The target was a DUF2442 domain-containing protein from Betaproteobacteria: MHGIPISHQVRILERSVYGFWVDLGNERLYAAYADFPWFADATIEQISDVRRPSADHLYWPALDVDLAVASLRDPAAFPLIAR

The starting binder was a nanobody, numbered sequentially along its chain: QVQLVESGGGSVQPGESLRLSCQASGRISKIYSMAWYRQAPGKQRELVARILGNLPPEYGDSAWGRFTISRDNTRNTVYLQMTSLNVEDTAVYYCNGYIRLRGSPGQGDEYWGRGTQVTVSS

The two are predicted to dock like this:
Amino acid sequence: MHGIPISHQVRILERSVYGFWVDLGNERLYAAYADFPWFADATIEQISDVRRPSADHLYWPALDVDLAVASLRDPAAFPLIAR
Amino acid sequence: QVQLVESGGGSVQPGESLRLSCQASGRISKIYSMAWYRQAPGKQRELVARILGNLPPEYGDSAWGRFTISRDNTRNTVYLQMTSLNVEDTAVYYCNGYIRLRGSPGQGDEYWGRGTQVTVSS
């Protein structure tokens, strides 16, 4: 079986009222809706449909949201400016 | 383009009330959030209140219990009702929004108003 490298693994864990957990295999990162407002009104199905096209980027096709992994680690250091 | 225009600032005495308004205008397809921040001279800008999607409003420590944020979606407007004002509330109040433009690909952007001055003095 051809495995997906850990650097391309992603899945969404249980969500809370104020955000959701992103599992990258080797770390878990919390995405608060306050830091990533595009997800606040999204359904769990839309949030769960996430792709990791590179080690550094995540993409949600149903929401058309592209985020750097680094912005999840430190949202305050990465302003939410149009990519 | 999007413009956020604040109004309702002014000078009041301690204990009085003010209501701020911020109207978003332009080619808007979605407003994800609207918020009020403030910055007093020599201080860092701080969150006062935020409406994010359909979640309950969020308030900064300085606003808790005294200020109320509300919105009118028919006018793309948010309000900040401020009561029991004191001298420490003197600041420029800025409207902030995360807004997607009509016809734009991808997620929306952050926009700021120019601010409205609130001065509380005896």

All structures were computed, and each swap's effect on binding was predicted rather than measured.

## Design 1: positions 33 and 110

The binder's serine 33 in CDR1 was changed to isoleucine, and glutamate 110 in CDR3 to glutamine. Neither had defined contacts, since the starting nanobody could not be placed reliably. The pair was predicted to be highly beneficial and became the template, the basis for further swaps. Ile33 packed against the target's Pro37 and Ile81, while Gln110 hydrogen-bonded to its Ala82 backbone. The larger, nonpolar isoleucine plausibly supplied a hydrophobic anchor.

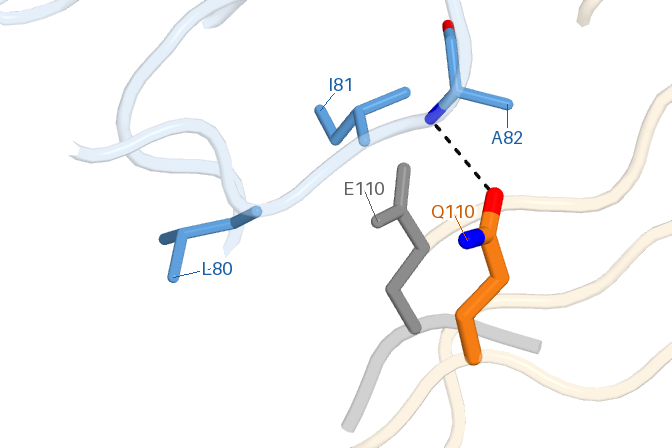
Glutamate 110 to glutamine near the target's Leu80, Ile81 and Ala82, with the old side chain gray, the new one orange and target residues blue. These views use one predicted model apiece and draw its polar contacts as dashes; the discussion ignores those that don't recur across predictions.

## Design 2: positions 105 and 110

In CDR3, proline 105, which had no lasting contact, became serine, and glutamine 110, bonded to the target's Ala82, reverted to glutamate. The swaps were predicted to be neutral and were not kept. Glu110 made the same backbone bond, suggesting that Ile33 accounted for most of the earlier gain.

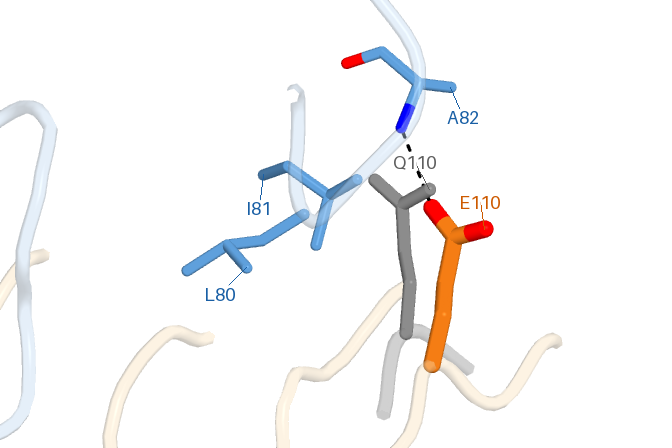
Glutamine 110 to glutamate beside the target's Leu80, Ile81 and Ala82.

## Design 3: positions 100 and 107

CDR3 arginine 100 was changed to serine and glutamine 107 to glycine. The arginine had formed a salt bridge with the target's Asp64 and hydrogen bonds to the Leu63 and Asp64 backbone; the glutamine had engaged the target's Trp38, Val65 and Asp66. This was predicted to be severely harmful. No dependable pose remained, probably because neither small residue could reach those partners.

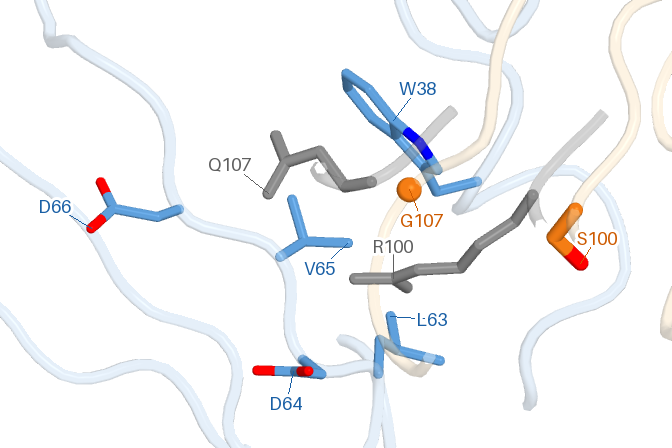
Arginine 100 to serine and glutamine 107 to glycine, with the target's Trp38 and Leu63 to Asp66.

## Design 4: positions 33 and 53

Isoleucine 33, resting on the target's Pro37 and Ile81, became leucine, and CDR2 glycine 53, which grazed its Ala40 and Asp41, became arginine. The combination was predicted to be strongly deleterious. The binder lost its defined placement, perhaps through crowding by arginine or leucine's different branching.

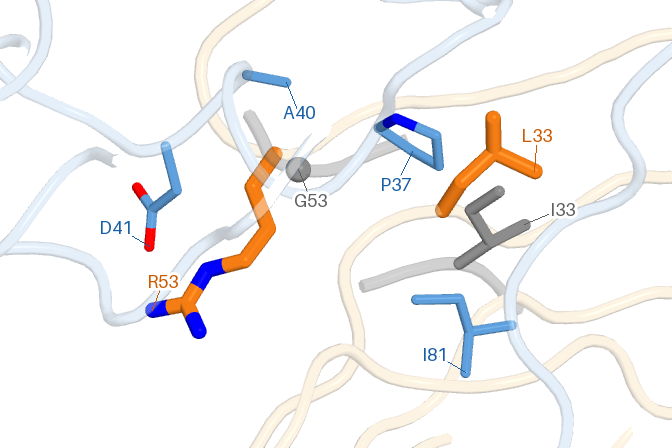
Isoleucine 33 to leucine and glycine 53 to arginine, with the target's Pro37, Ala40, Asp41 and Ile81.

## Design 5: positions 98 and 107

CDR3 tyrosine 98, which lay against the target's Pro37, Trp38 and Leu80, was changed to leucine. Glutamine 107, spanning the target's Trp38, Val65 and Asp66, became histidine. These swaps were predicted to be harmful. Leu98 only brushed the surface, and His107 held Trp38 but lost Val65 and Asp66. A broad ring and a flexible amide apparently fitted better.

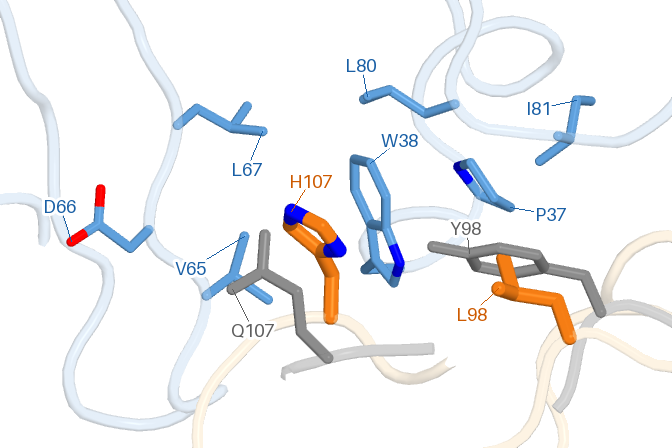
Tyrosine 98 to leucine and glutamine 107 to histidine, with the target's Pro37, Trp38, Val65, Asp66 and Leu80.

## Design 6: positions 32 and 55

The swaps were CDR1 tyrosine 32 to methionine and CDR2 leucine 55 to tyrosine. The first position had touched the target's Pro37 and Trp38, the second its Tyr33. Together they were predicted to be very harmful, leaving no reliable pose. Methionine lacked a flat face to set against proline, and Tyr55 may have been too bulky.

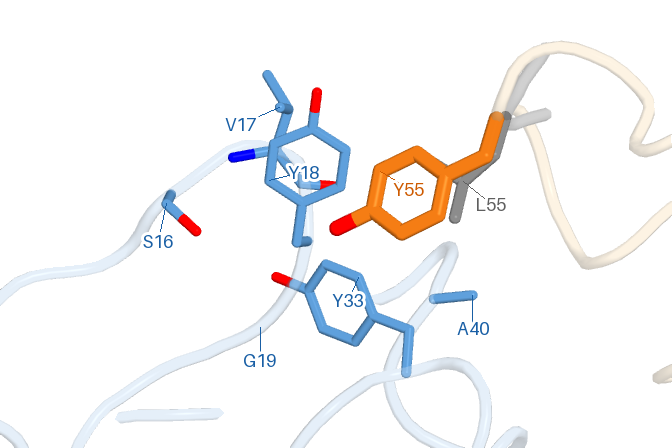
Leucine 55 to tyrosine, overlaid on the template's pose, near the target's Val17, Tyr18 and Tyr33.

## Design 7: positions 32 and 54

Tyrosine 32 was changed to arginine, and CDR2 asparagine 54, hydrogen-bonded to the target's Asp41, to isoleucine. The effect was predicted to be sharply deleterious, and the docking became uncertain. A charge may have suited the target's nonpolar Pro37 and Trp38 poorly, while isoleucine's side chain could not hydrogen-bond.

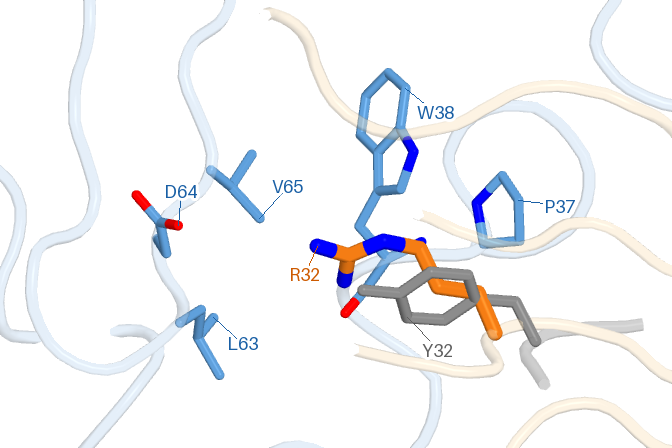
Tyrosine 32 to arginine, with the target's Pro37, Trp38 and Asp64.

## Design 8: positions 98 and 100

Tyrosine 98, on the target's Trp38 patch, became phenylalanine, and arginine 100, paired with its Asp64, became serine. The pair was predicted to be highly harmful. No convincing complex emerged. Since phenylalanine preserved the ring, losing arginine was the likelier cause.

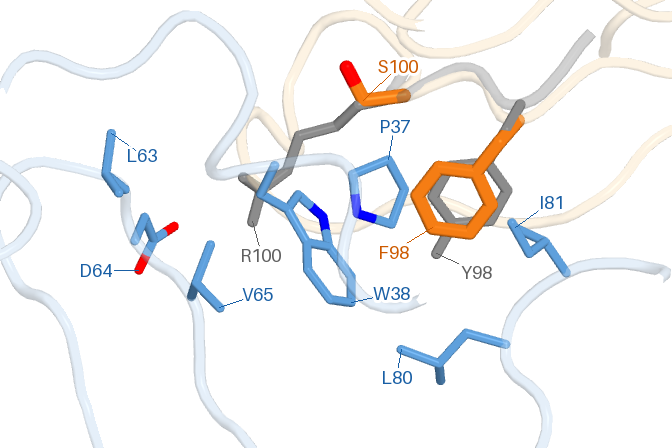
Tyrosine 98 to phenylalanine and arginine 100 to serine, with the target's Pro37, Trp38, Asp64 and Leu80.

## Design 9: positions 52 and 55

In CDR2, leucine 52 was changed to phenylalanine and leucine 55 to proline. Both had touched the target's Tyr33, and the former also its Pro37 and Ala40. The result was predicted to be severely deleterious. Added bulk or a distorted loop could explain why the pose was lost.

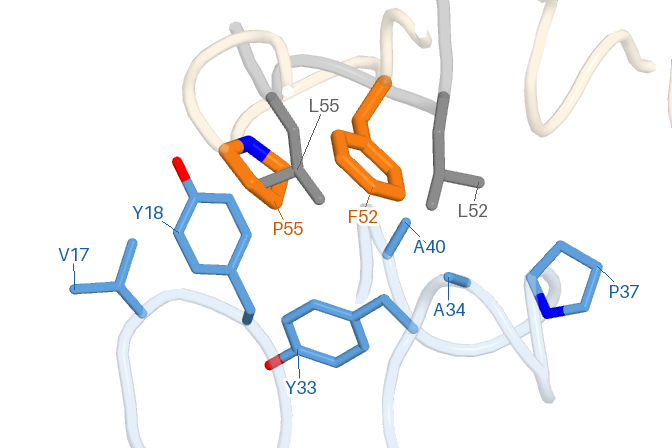
Leucine 52 to phenylalanine and leucine 55 to proline, with the target's Tyr33, Pro37 and Ala40.

## Design 10: positions 52 and 98

Leucine 52 became proline and tyrosine 98 became glycine; both had packed against the target's Pro37 and nearby residues. This was predicted to be very harmful. The binder found no settled position, presumably having lost too much nonpolar surface.

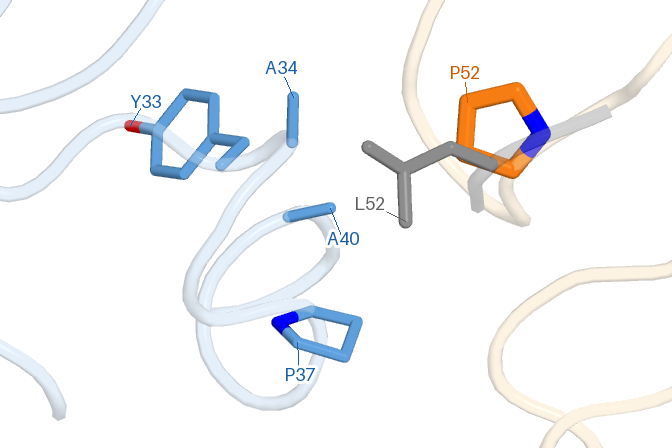
Leucine 52 to proline, overlaid on the template's pose, near the target's Tyr33, Pro37 and Ala40.

## Design 11: positions 53 and 100

Glycine 53, lightly touching the target's Ala40 and Asp41, was changed to proline, and arginine 100, bound to its Asp64, to serine. The swaps were predicted to be strongly deleterious, with no trustworthy pose. Arginine's absence was again suspect, though proline might also have strained CDR2.

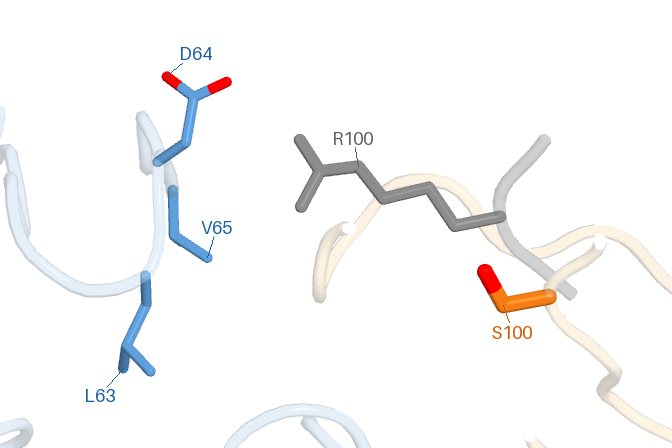
Arginine 100 to serine beside the target's Leu63, Asp64 and Val65.

## Design 12: positions 98 and 100

Tyrosine 98 to phenylalanine was now combined with arginine 100 to glycine, altering the partners of the target's Trp38 and Asp64. This was predicted to be highly harmful and gave no reliable placement. Glycine, like serine, presumably could not replace arginine's reach and charge.

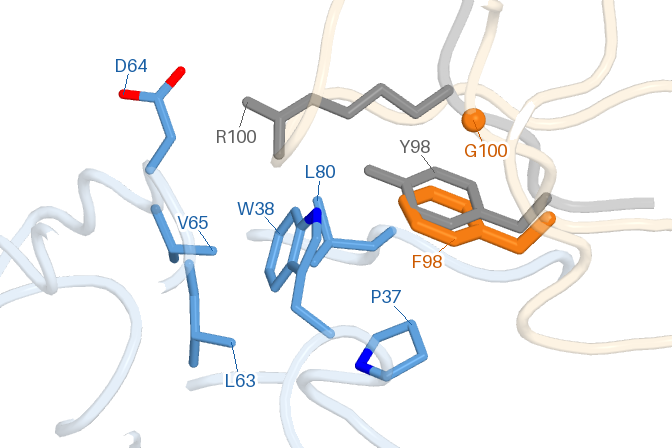
Tyrosine 98 to phenylalanine and arginine 100 to glycine, with the target's Trp38, Leu63, Asp64 and Leu80.

## Design 13: positions 32 and 98

Tyrosine 32 became leucine and tyrosine 98 became glutamate. Both rings had covered the target's Pro37 and Trp38. Replacing them was predicted to be severely deleterious. The pose dissolved, plausibly because aromatic packing was lost and a charge faced a hydrophobic patch.

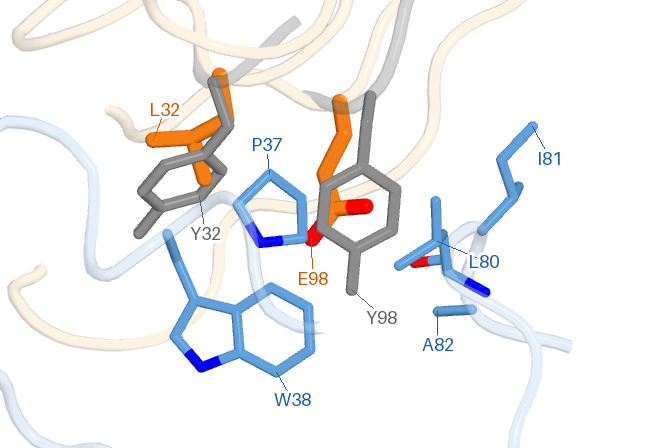
Tyrosine 32 to leucine and tyrosine 98 to glutamate, with the target's Pro37, Trp38 and Leu80.

## Design 14: positions 52 and 54

Leucine 52, against the target's Tyr33, Pro37 and Ala40, was changed to isoleucine, and asparagine 54, bonded to its Asp41, to lysine. The pair was predicted to be helpful and became the template. Ile52 packed on the target's Ala34 and Pro37, and Lys54 retained the backbone bond to Asp41. Positive charge near that aspartate may have contributed, although Lys54 showed no salt bridge. Elsewhere, the binder's Arg45 gained a bond to the target's Arg83, while the binder's Tyr37 and Arg50 released the target's Ala82.

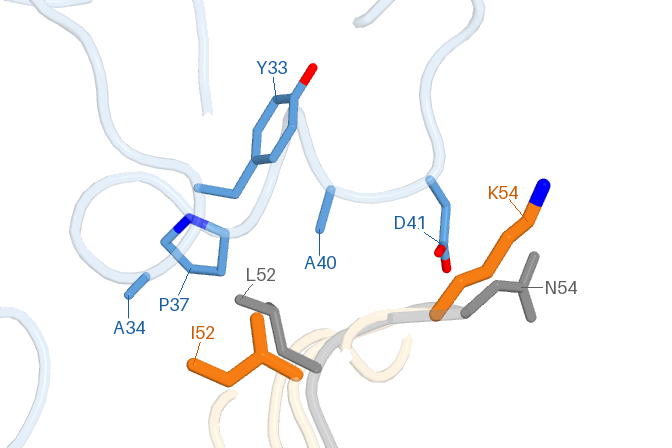
Leucine 52 to isoleucine and asparagine 54 to lysine, with the target's Ala34, Pro37 and Asp41.

## Design 15: positions 52 and 55

Isoleucine 52, on the target's Ala34 and Pro37, became valine, and leucine 55, on its Tyr33, became phenylalanine. These swaps were predicted to be very harmful. No clear pose survived: valine may have been too short, or the ring too large.

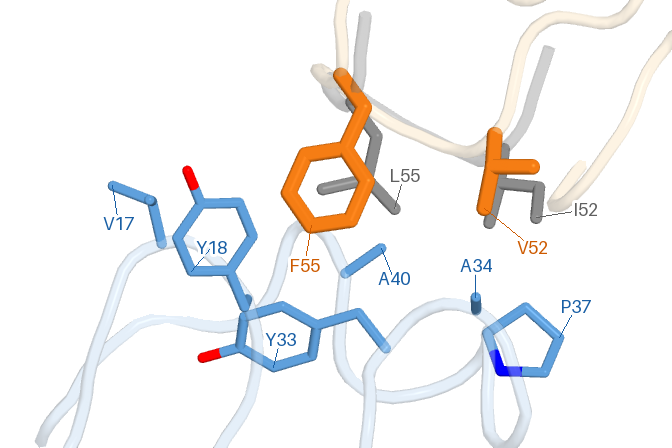
Isoleucine 52 to valine and leucine 55 to phenylalanine, with the target's Tyr33, Ala34 and Pro37.

## Design 16: positions 96 and 110

CDR3 asparagine 96 was changed to phenylalanine and glutamine 110 to asparagine. Both had touched the target's Ile81, and the glutamine had bonded to its Ala82. The pair was predicted to be harmless but was not adopted. Phe96 packed against Ala82, perhaps compensating for the shorter Asn110, which lost the hydrogen bond.

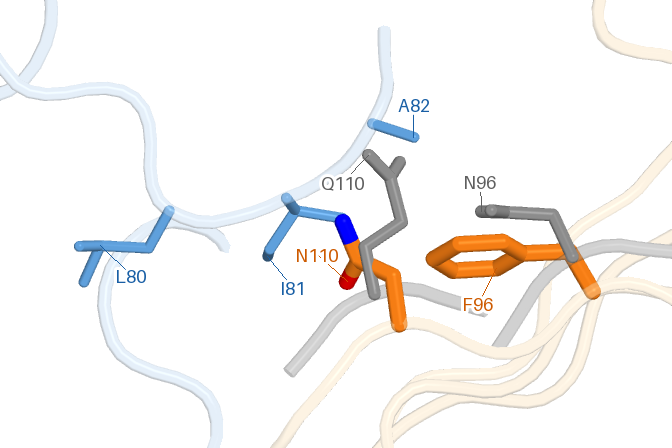
Asparagine 96 to phenylalanine and glutamine 110 to asparagine, with the target's Leu80, Ile81 and Ala82.

## Design 17: positions 32 and 107

Tyrosine 32, on the target's Pro37 and Trp38, became phenylalanine, and glutamine 107, bonded to its Trp38 and Asp66, became proline. The outcome was predicted to be strongly deleterious, without a credible pose. Proline, lacking both a backbone NH and a polar side chain, was the likelier cause.

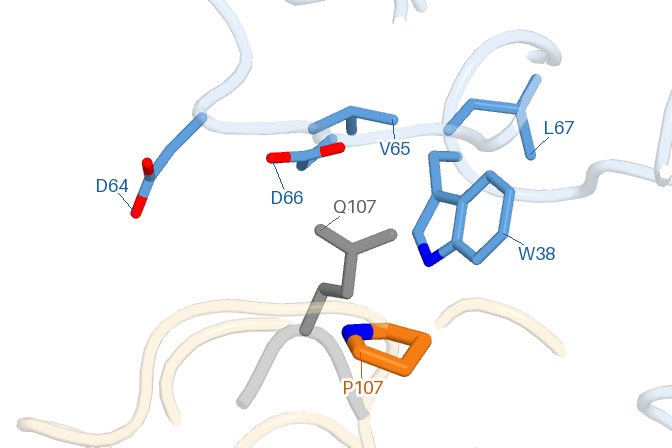
Glutamine 107 to proline near the target's Trp38, Val65 and Asp66.

## Design 18: positions 96 and 98

Asparagine 96, on the target's Ile81, was changed to valine, and tyrosine 98, on its Trp38 and Leu80, to phenylalanine. The swaps were predicted to be beneficial and were kept. Val96 stayed on Ile81, which the binder's framework Tyr37 now also touched, and Phe98 covered the target's Pro37, Trp38 and Leu80. Shedding polar groups probably suited this hydrophobic surface. The tolerance of phenylalanine also pointed to arginine's loss in designs 8 and 12.

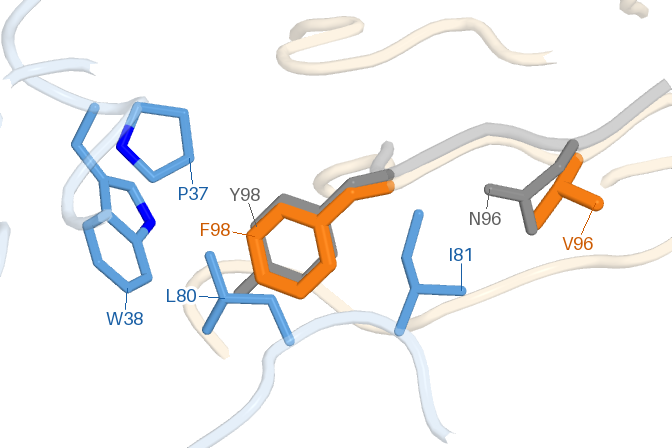
Asparagine 96 to valine and tyrosine 98 to phenylalanine, with the target's Pro37, Trp38, Leu80 and Ile81.

## What the target favored

Design 18 was the best overall, with a confidently modelled interface and far better predicted binding than the start: QVQLVESGGGSVQPGESLRLSCQASGRISKIYIMAWYRQAPGKQRELVARIIGKLPPEYGDSAWGRFTISRDNTRNTVYLQMTSLNVEDTAVYYCVGFIRLRGSPGQGDQYWGRGTQVTVSS

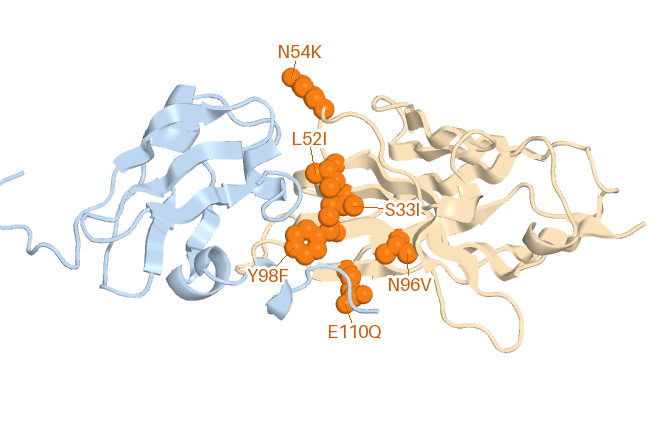
The final complex, with the target pale blue, the binder pale orange and side chains that differ from the start as orange spheres.

The predictions favored hydrophobic cover for the target's Pro37, Trp38, Leu80 and Ile81: aromatic rings at binder positions 32 and 98, and branched aliphatic residues at 33, 52 and 96. Nearby, the binder's Leu55 rested on the target's Tyr33 and Ala40.

Around this core, they favored long polar side chains. The binder's Arg100 bonded to the target's Leu63 and Asp64 backbone, its Gln107 linked the target's Trp38 and Asp66, and its Lys30 and Lys54 met the target's Asp41, Lys30 through a salt bridge. Positions 105 and 110 appeared more tolerant.

Although swaps were always paired, leaving individual blame uncertain, the predictions argued against shortening Arg100, replacing Gln107, removing either ring, and putting prolines or bulkier residues at binder positions 52, 53 or 55.